A surface that mixes large aromatic rings with charged side chains sets a binder two tasks at once: it must cover the rings, and it must give nearby charges either a partner or access to water. This site on a bacterial SDR family oxidoreductase is such a surface, with tryptophans among arginines and aspartates. All structures and effects on binding described here are computed, not measured.

The target sequence is: MSDAPAGLTGRVVVVTGGTQGLGAETARLAAIRGAAGVAIVGRDPDRGAAVVAELQAAGTDALFVAAELGAPDAADHVMAAVDQRFGVVHGLVNSAAATDRGGIWDTTASLFDRLLAVNVRAPLLLTQAAARIMRREGVDGSIVNIGSVSGYGGDVFLLPYAVSKGALHALTRNVAFALMRDRIRVNLLNLGWMDTPAEDVTQRTWHGAGDDWLERAAERQPLGRLIDTTEAARTICFLLSSESGLMTGAVVDFDQSVLGSGSLSKPTAADVWPPTAEVER

The starting minibinder, 94 residues long, is: GLTVAQVLKQAEDVFMNGKPRKVLAEITGTSEDDVDNEDDSPEEKARKAKALEEHAKLVMKLVSENKDLTDDEFMLLKNFAIYLMQKKKRIEEQ

The predicted pose of the binder on its target:
Amino acid sequence: MSDAPAGLTGRVVVVTGGTQGLGAETARLAAIRGAAGVAIVGRDPDRGAAVVAELQAAGTDALFVAAELGAPDAADHVMAAVDQRFGVVHGLVNSAAATDRGGIWDTTASLFDRLLAVNVRAPLLLTQAAARIMRREGVDGSIVNIGSVSGYGGDVFLLPYAVSKGALHALTRNVAFALMRDRIRVNLLNLGWMDTPAEDVTQRTWHGAGDDWLERAAERQPLGRLIDTTEAARTICFLLSSESGLMTGAVVDFDQSVLGSGSLSKPTAADVWPPTAEVER
Amino acid sequence: GLTVAQVLKQAEDVFMNGKPRKVLAEITGTSEDDVDNEDDSPEEKARKAKALEEHAKLVMKLVSENKDLTDDEFMLLKNFAIYLMQKKKRIEEQ
């Protein structure tokens, strides 16, 4: 336990979007890495209760905070509840996001405002509230924002989402610089295409019609698969832990595209140089 | 029933050709002005939501049945189905 990589022993970590997918996996891994307290934030109380029960059964003090992060007072409510329960915050993972599709022709002002409220303003206000607690308690803090490679520019159907994730890049760098004097680090993990529960639920909803579409997507990737939530969670826990050292203001791309490189198409799994042994997927 | 070419045209019309309301009106059996009418009765909202869901299922079924889609076509149709399901969800939240 003392030799575990990216240990979070004694730390209190807040994870938004923590009721499913990457957020839930990050909360689980933080507990495994020794977190003294884990708060998860989400809209679904049944899923929230299930994640908390799992963490508590494994011996971790855990709290679910129900919140609509698009509401302007949500961050203060979340952090007040966390502060009341734990009295300290060491880590914040801004993993909650709205993912509504839209293009230039149909993105309304209300859709755009809602995506910005959830994907940009909520991380900003949660960071403010968390930083006040961190500063008050005199702790070293770490904040991880979950971005997207679409923040560099997305496809025609991702306009408001892509804009929001680009804004989060700028927010991360600005706030990281401002909080250096407080020993609070702020980093961003840009994710490519990930295999998540939301993708699985979508596939099961369209039973029989899209049974192999996820496999087809995986075959188009150079490494033959989508991003796994566990491997992304390991990177998040590294960034939260002291093992990431002085890293702050970093924008880390976790993707198979290497955006902005070369003029040739990226390889597919079939193009990758095979080992002398059979390649497993 | 609709063909893959027809649903590709719908997706293009929504995302590229500036005709999202025309496509949604066709799917829900309404006028373009009424595709997002908040004054709809609960029964009309449920009908529209069901139409969007059934069309999204049809799109994904056609994707599954057509193995020779290009990467662009696959991504466009997948995201069109997601778009329709998100439109359904927004109606249900009204």

Binder helices 1 and 2 meet target loops around Trp105 and Phe157, helix 3 lies against the target's Trp206 and Trp213, and helix 4 stretches from the target's Arg220 to its Asp100. Each variant is made from, and compared with, the best design so far, called the template.

The first variant, F15W, ranks higher and becomes the template. In helix 1, both the old and new rings rest on the target's Phe157, while the binder's Met16 loses its packing against target Val156. The broader indole may cover Phe157 better, although the contacts alone do not explain the gain.

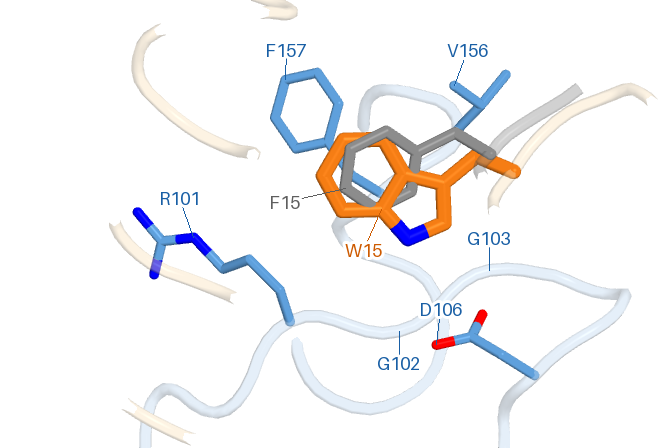
F15W near target Arg101, Asp106 and Phe157, with the old side chain gray, the new one orange and target residues blue. The close-ups each come from a single predicted structure, whose polar contacts are dashed; the description keeps to bonds found in a majority of the models.

Combining N17Q, M60L and L76K gives a variant that ranks lower. Gln17, in a loop, only grazes target Trp105, and position 60 in helix 3 trades target Thr202 for Thr205 while staying on Trp206. In helix 4, Leu76 lies against target Phe157, whereas lysine finds no lasting partner. Losing that nonpolar contact is a plausible cost, though it is not tested separately.

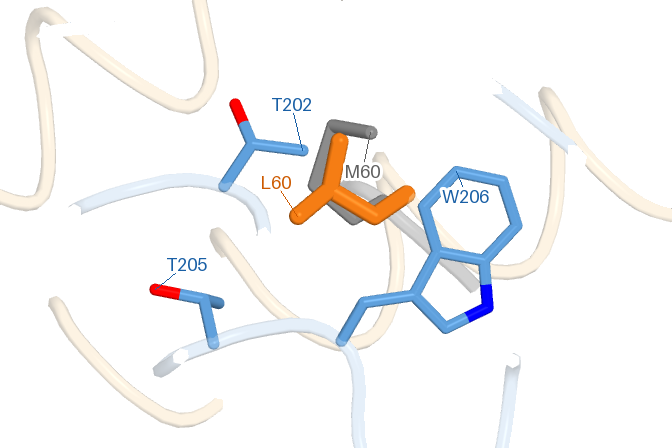
M60L beside target Thr202, Thr205 and Trp206.

With E53Q and K78I, the design ranks higher, and both mutations are carried forward. Gln53 in helix 3 settles against target Thr205, where glutamate has no stable contact. Ile78 in helix 4 stays on target Trp213 but gives up lysine's contact with Trp193 and its salt bridge to Glu199. Burying a charge between aromatic rings is costly, so a nonpolar side chain may suit this spot better, but either mutation could account for the gain.

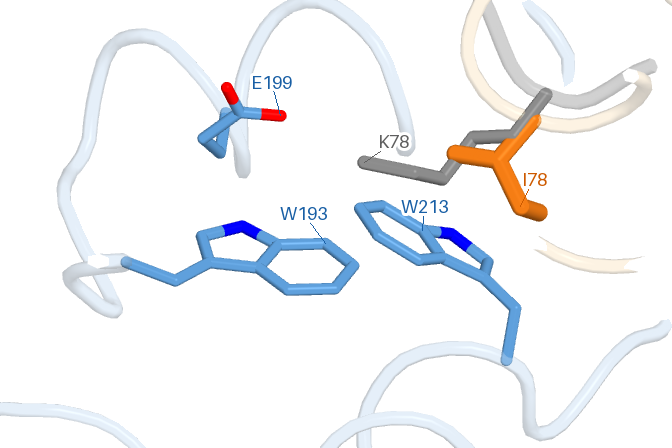
K78I among target Trp193, Glu199 and Trp213.

V59A with K89E leaves the ranking about the same, so neither is kept. Position 59 in helix 3 engages the target in neither form. In helix 4, Lys89 sits near the like charge of target Arg43, while Glu89 pairs with target Arg204. That looks favorable, but the binder's Lys57 also slips off target Trp206, which may offset it.

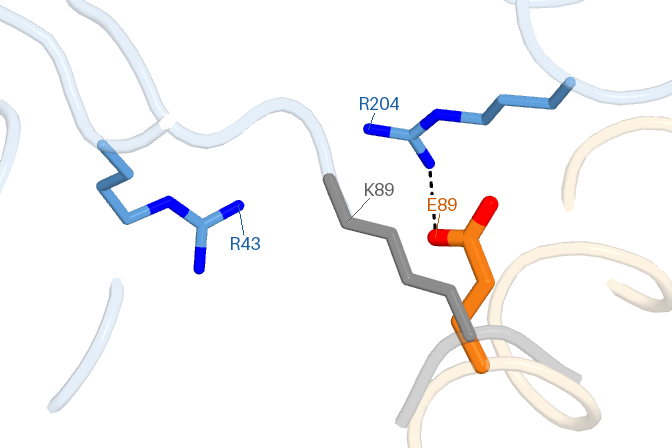
K89E with target Arg43 and Arg204.

The variant carrying M16R, D71E and I82H ranks lower. Position 16 in helix 1 still only brushes target Trp105 and Val156. In helix 4, Glu71 keeps the salt bridge to target Arg220 and adds packing, and His82 lies on target Arg101 as isoleucine does. The contacts show no clear loss; perhaps a polar imidazole fits here less well than a hydrocarbon.

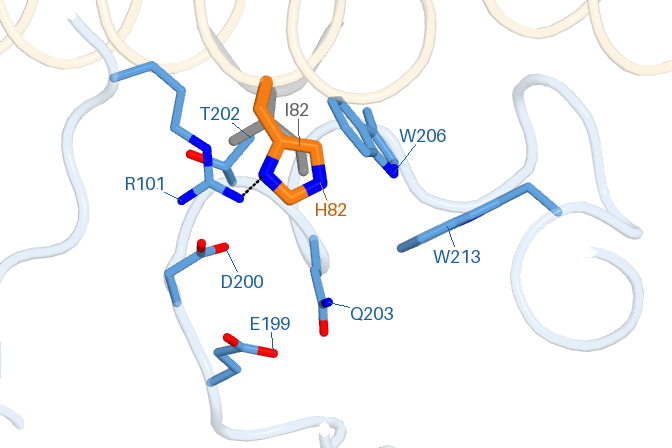
I82H amid target Arg101, Glu199, Thr202 and Trp206.

On its own, E12R ranks level with the template and is set aside. Neither glutamate nor arginine at this helix 1 position holds a contact with the target, which probably explains why reversing the charge matters so little.

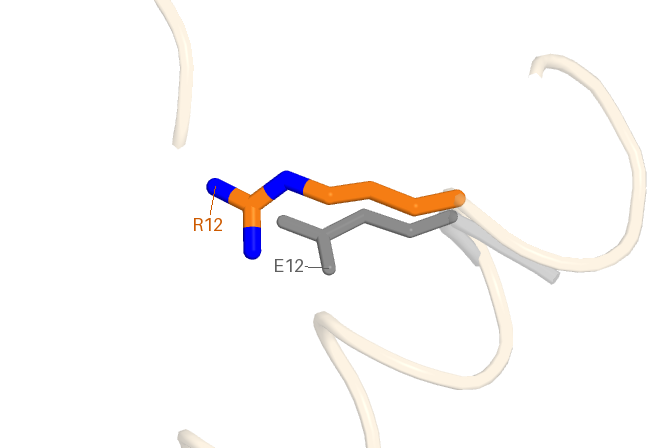
E12R, with no target residue near enough to be drawn.

E12R, M85G and K89E together rank higher, and all three enter the template. Arg12 remains out of contact, and Glu89 again bridges to target Arg204. In helix 4, Met85 lies across target Thr205 and Trp206, whereas glycine hardly reaches Thr205, and the binder's Ile82 gains packing against target Val201 and Trp206. Removing bulk may let the helix seat more closely, despite glycine's low helix propensity. M85G is the only mutation here not tried before, but its effect may depend on the others.

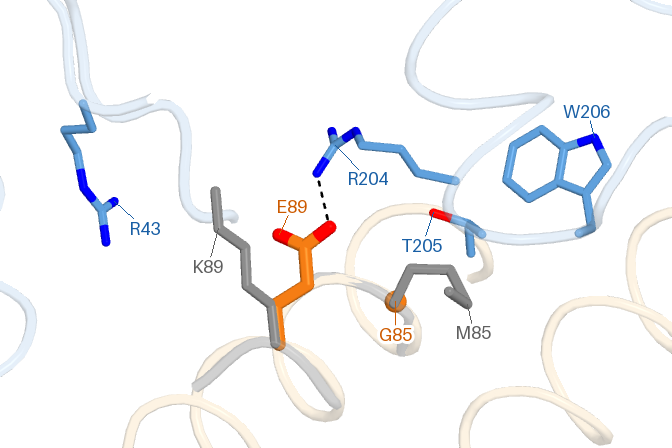
M85G and K89E with target Arg43, Arg204, Thr205 and Trp206.

Pairing Q53N with R90E lowers the ranking. Gln53 hydrogen-bonds to target His207 in this template, and the shorter asparagine only skims it. In helix 4, Arg90's salt bridge to target Asp100 becomes a meeting of negative charges, and the binder's Gln86 loses its hydrogen bonds to target Thr99. Lost reach and repulsion could both contribute.

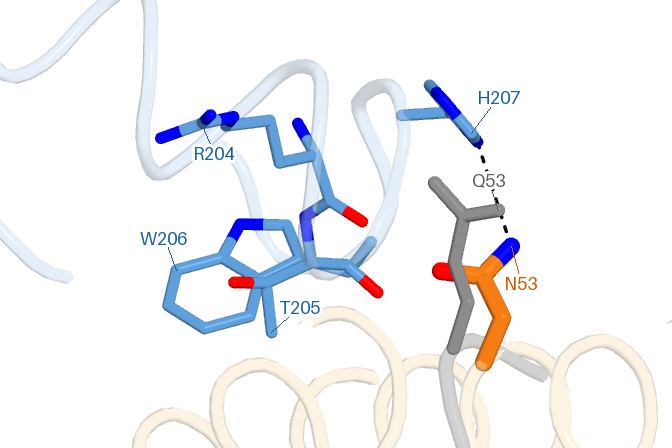
Q53N near target Arg204, Thr205, Trp206 and His207.

G18Q plus Q86H ranks about even, leaving the template unchanged. Gln18, in a loop, leans on target Trp105, which glycine scarcely meets. His86 in helix 4 keeps a hydrogen bond to target Thr99 and packs against Thr99, Asp100 and Val201, but lacks glutamine's bonds to the backbone of Thr99 and Arg101. Gains and losses may cancel.

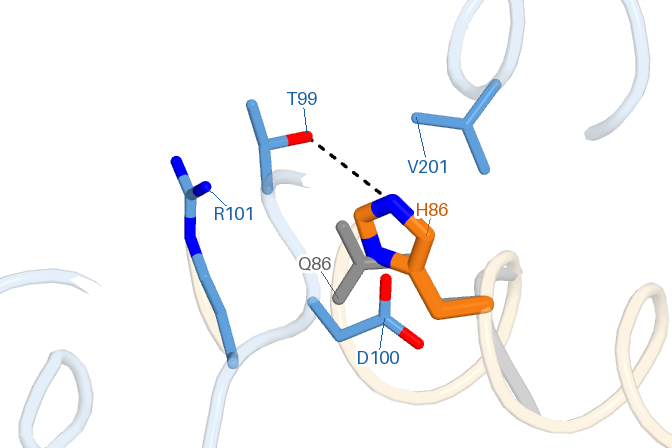
Q86H beside target Thr99, Asp100, Arg101 and Val201.

K57Q and I78M make no real difference to the ranking and are not adopted. Lys57 in helix 3 lies along target Trp206 and His207; glutamine keeps Trp206, reaches Ala209 and hydrogen-bonds to the backbone of Thr205. Met78 touches target Trp193 and Trp213, as Ile78 now does, suggesting that either nonpolar side chain serves.

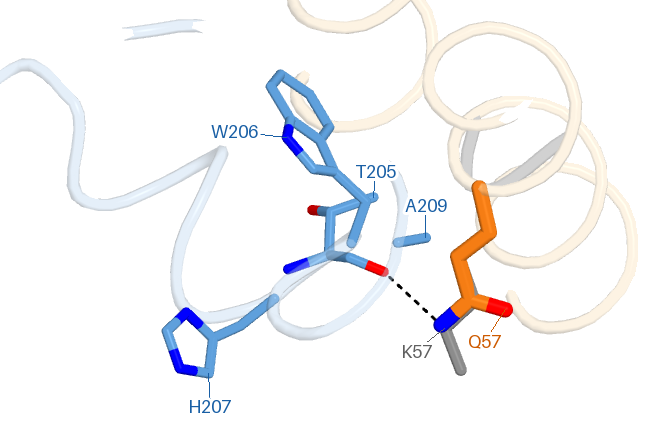
K57Q with target Thr205, Trp206, His207 and Ala209.

A variant with Q53E, A56R and Y83V ranks far lower. Glu53 loses the hydrogen bond to target His207. Val83 in helix 4 still touches target Arg101 but has no hydroxyl to offer Asp106. In helix 3, Arg56 bonds to the backbone of target Thr205, which alanine only grazes, yet the binder's Met60 and Ile78 both leave target Trp213. The added bulk may displace the helix, compounding the lost hydrogen bonds.

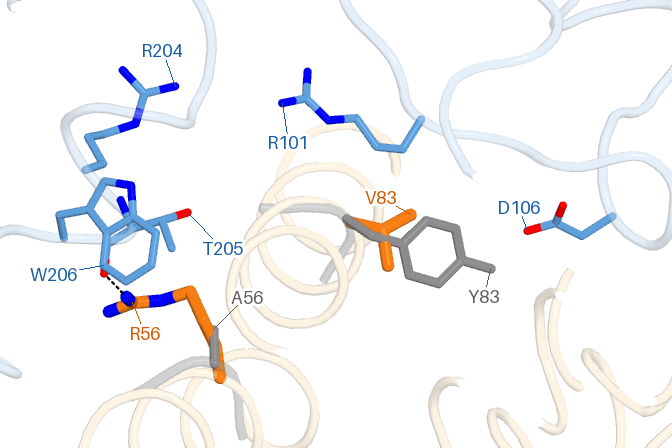
A56R and Y83V with target Arg101, Asp106, Thr205 and Trp206.

W15R with A56Y also ranks far lower. Arg15 keeps tryptophan's contact with target Phe157 and adds Gly102, Val156 and a salt bridge to Asp106. Tyr56 hydrogen-bonds to target Thr202 and presses on Trp206. Meanwhile, the binder's Ala81 and Ile82 lose that tryptophan, and its Pro20 loses target Trp105. The new contacts seem to come at the expense of more valuable packing.

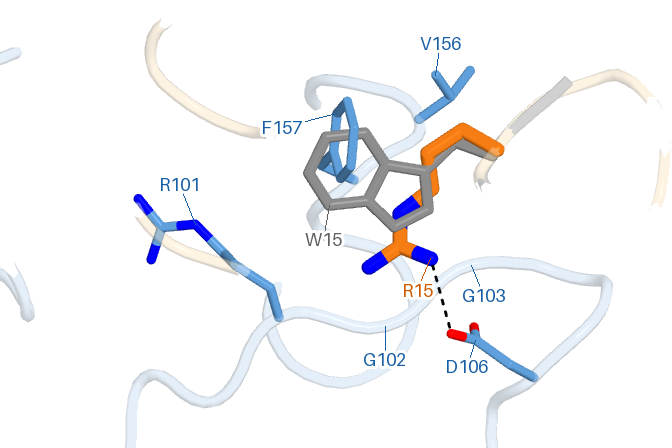
W15R near target Gly102, Asp106, Val156 and Phe157.

Introducing P20R, S64K and N79W sends the ranking far lower. In helix 2, Pro20 rests on target Trp105 and Asp106, and arginine retains only Asp106. Position 64 in helix 3 stays peripheral. In helix 4, Trp79 keeps target Phe157 but replaces asparagine's hydrogen bond to Arg101 with packing, while the binder's Ile82 loses target Arg101 and Val201. The large ring may crowd a spot suited to a small polar group.

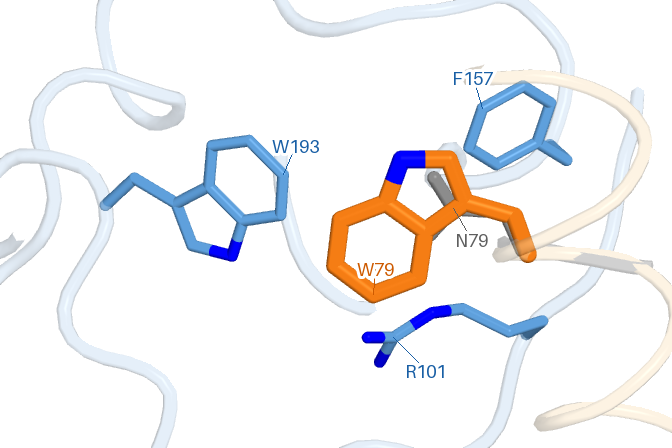
N79W among target Arg101, Phe157 and Trp193.

The combination of P20E, K57E and A81I ranks lower. Glu20 gives up proline's contact with target Trp105 and brings a negative charge close to Asp106. Glu57 keeps target Trp206 but loses His207. In helix 4, Ile81 meets target Thr205 where alanine meets Trp206. The binder's Ile82 also loses Trp206, and its Tyr83 no longer bonds to target Asp106, so both repulsion and crowding are plausible causes.

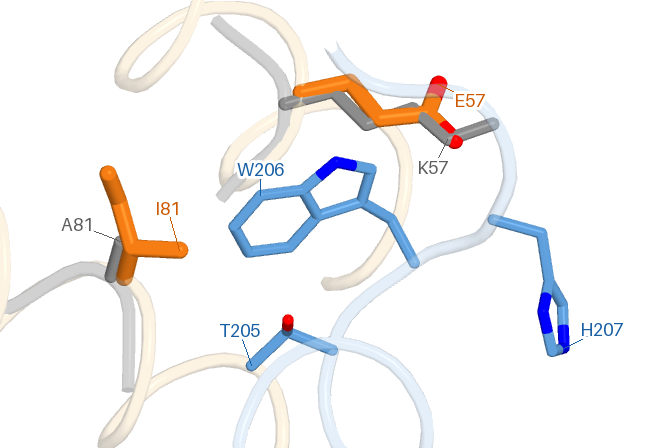
K57E and A81I beside target Thr205, Trp206 and His207.

The best design carries E12R, F15W, E53Q, K78I, M85G and K89E. It ranks far higher than the start, and its interface is predicted with confidence.

Its sequence is: GLTVAQVLKQARDVWMNGKPRKVLAEITGTSEDDVDNEDDSPEEKARKAKALQEHAKLVMKLVSENKDLTDDEFMLLINFAIYLGQKKERIEEQ

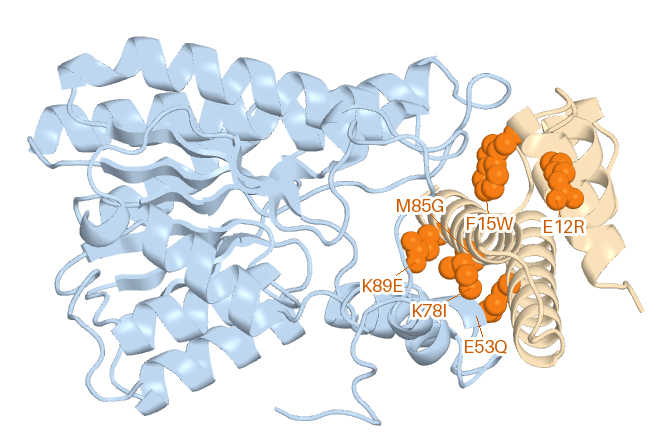
The final complex, with the target pale blue, the binder pale orange and side chains that differ from the start as orange spheres.

The predictions favor a binder that covers the target's aromatic residues with nonpolar side chains: Trp15 and Leu76 on target Phe157, Pro20 on Trp105, isoleucine or methionine at 78 against Trp193 and Trp213, and Met60, Ala81 and Ile82 around Trp206. Of these, only Trp15 is supported by a mutation made alone.

Around that packing, they favor polar groups of matching reach and charge. The binder's Gln53, Asn79, Tyr83 and Gln86 hydrogen-bond to target His207, Arg101, Asp106 and Thr99, respectively, while its Asp71, Glu89 and Arg90 pair with target Arg220, Arg204 and Asp100.

On the evidence of combined mutations, the predictions favor keeping binder positions 56, 79, 81 and 85 small, and avoiding acids at 20, 53 and 90 and lysine at 76 and 78. A new hydrogen bond or salt bridge is unlikely to improve predicted binding if it pulls neighboring side chains off the target's tryptophans.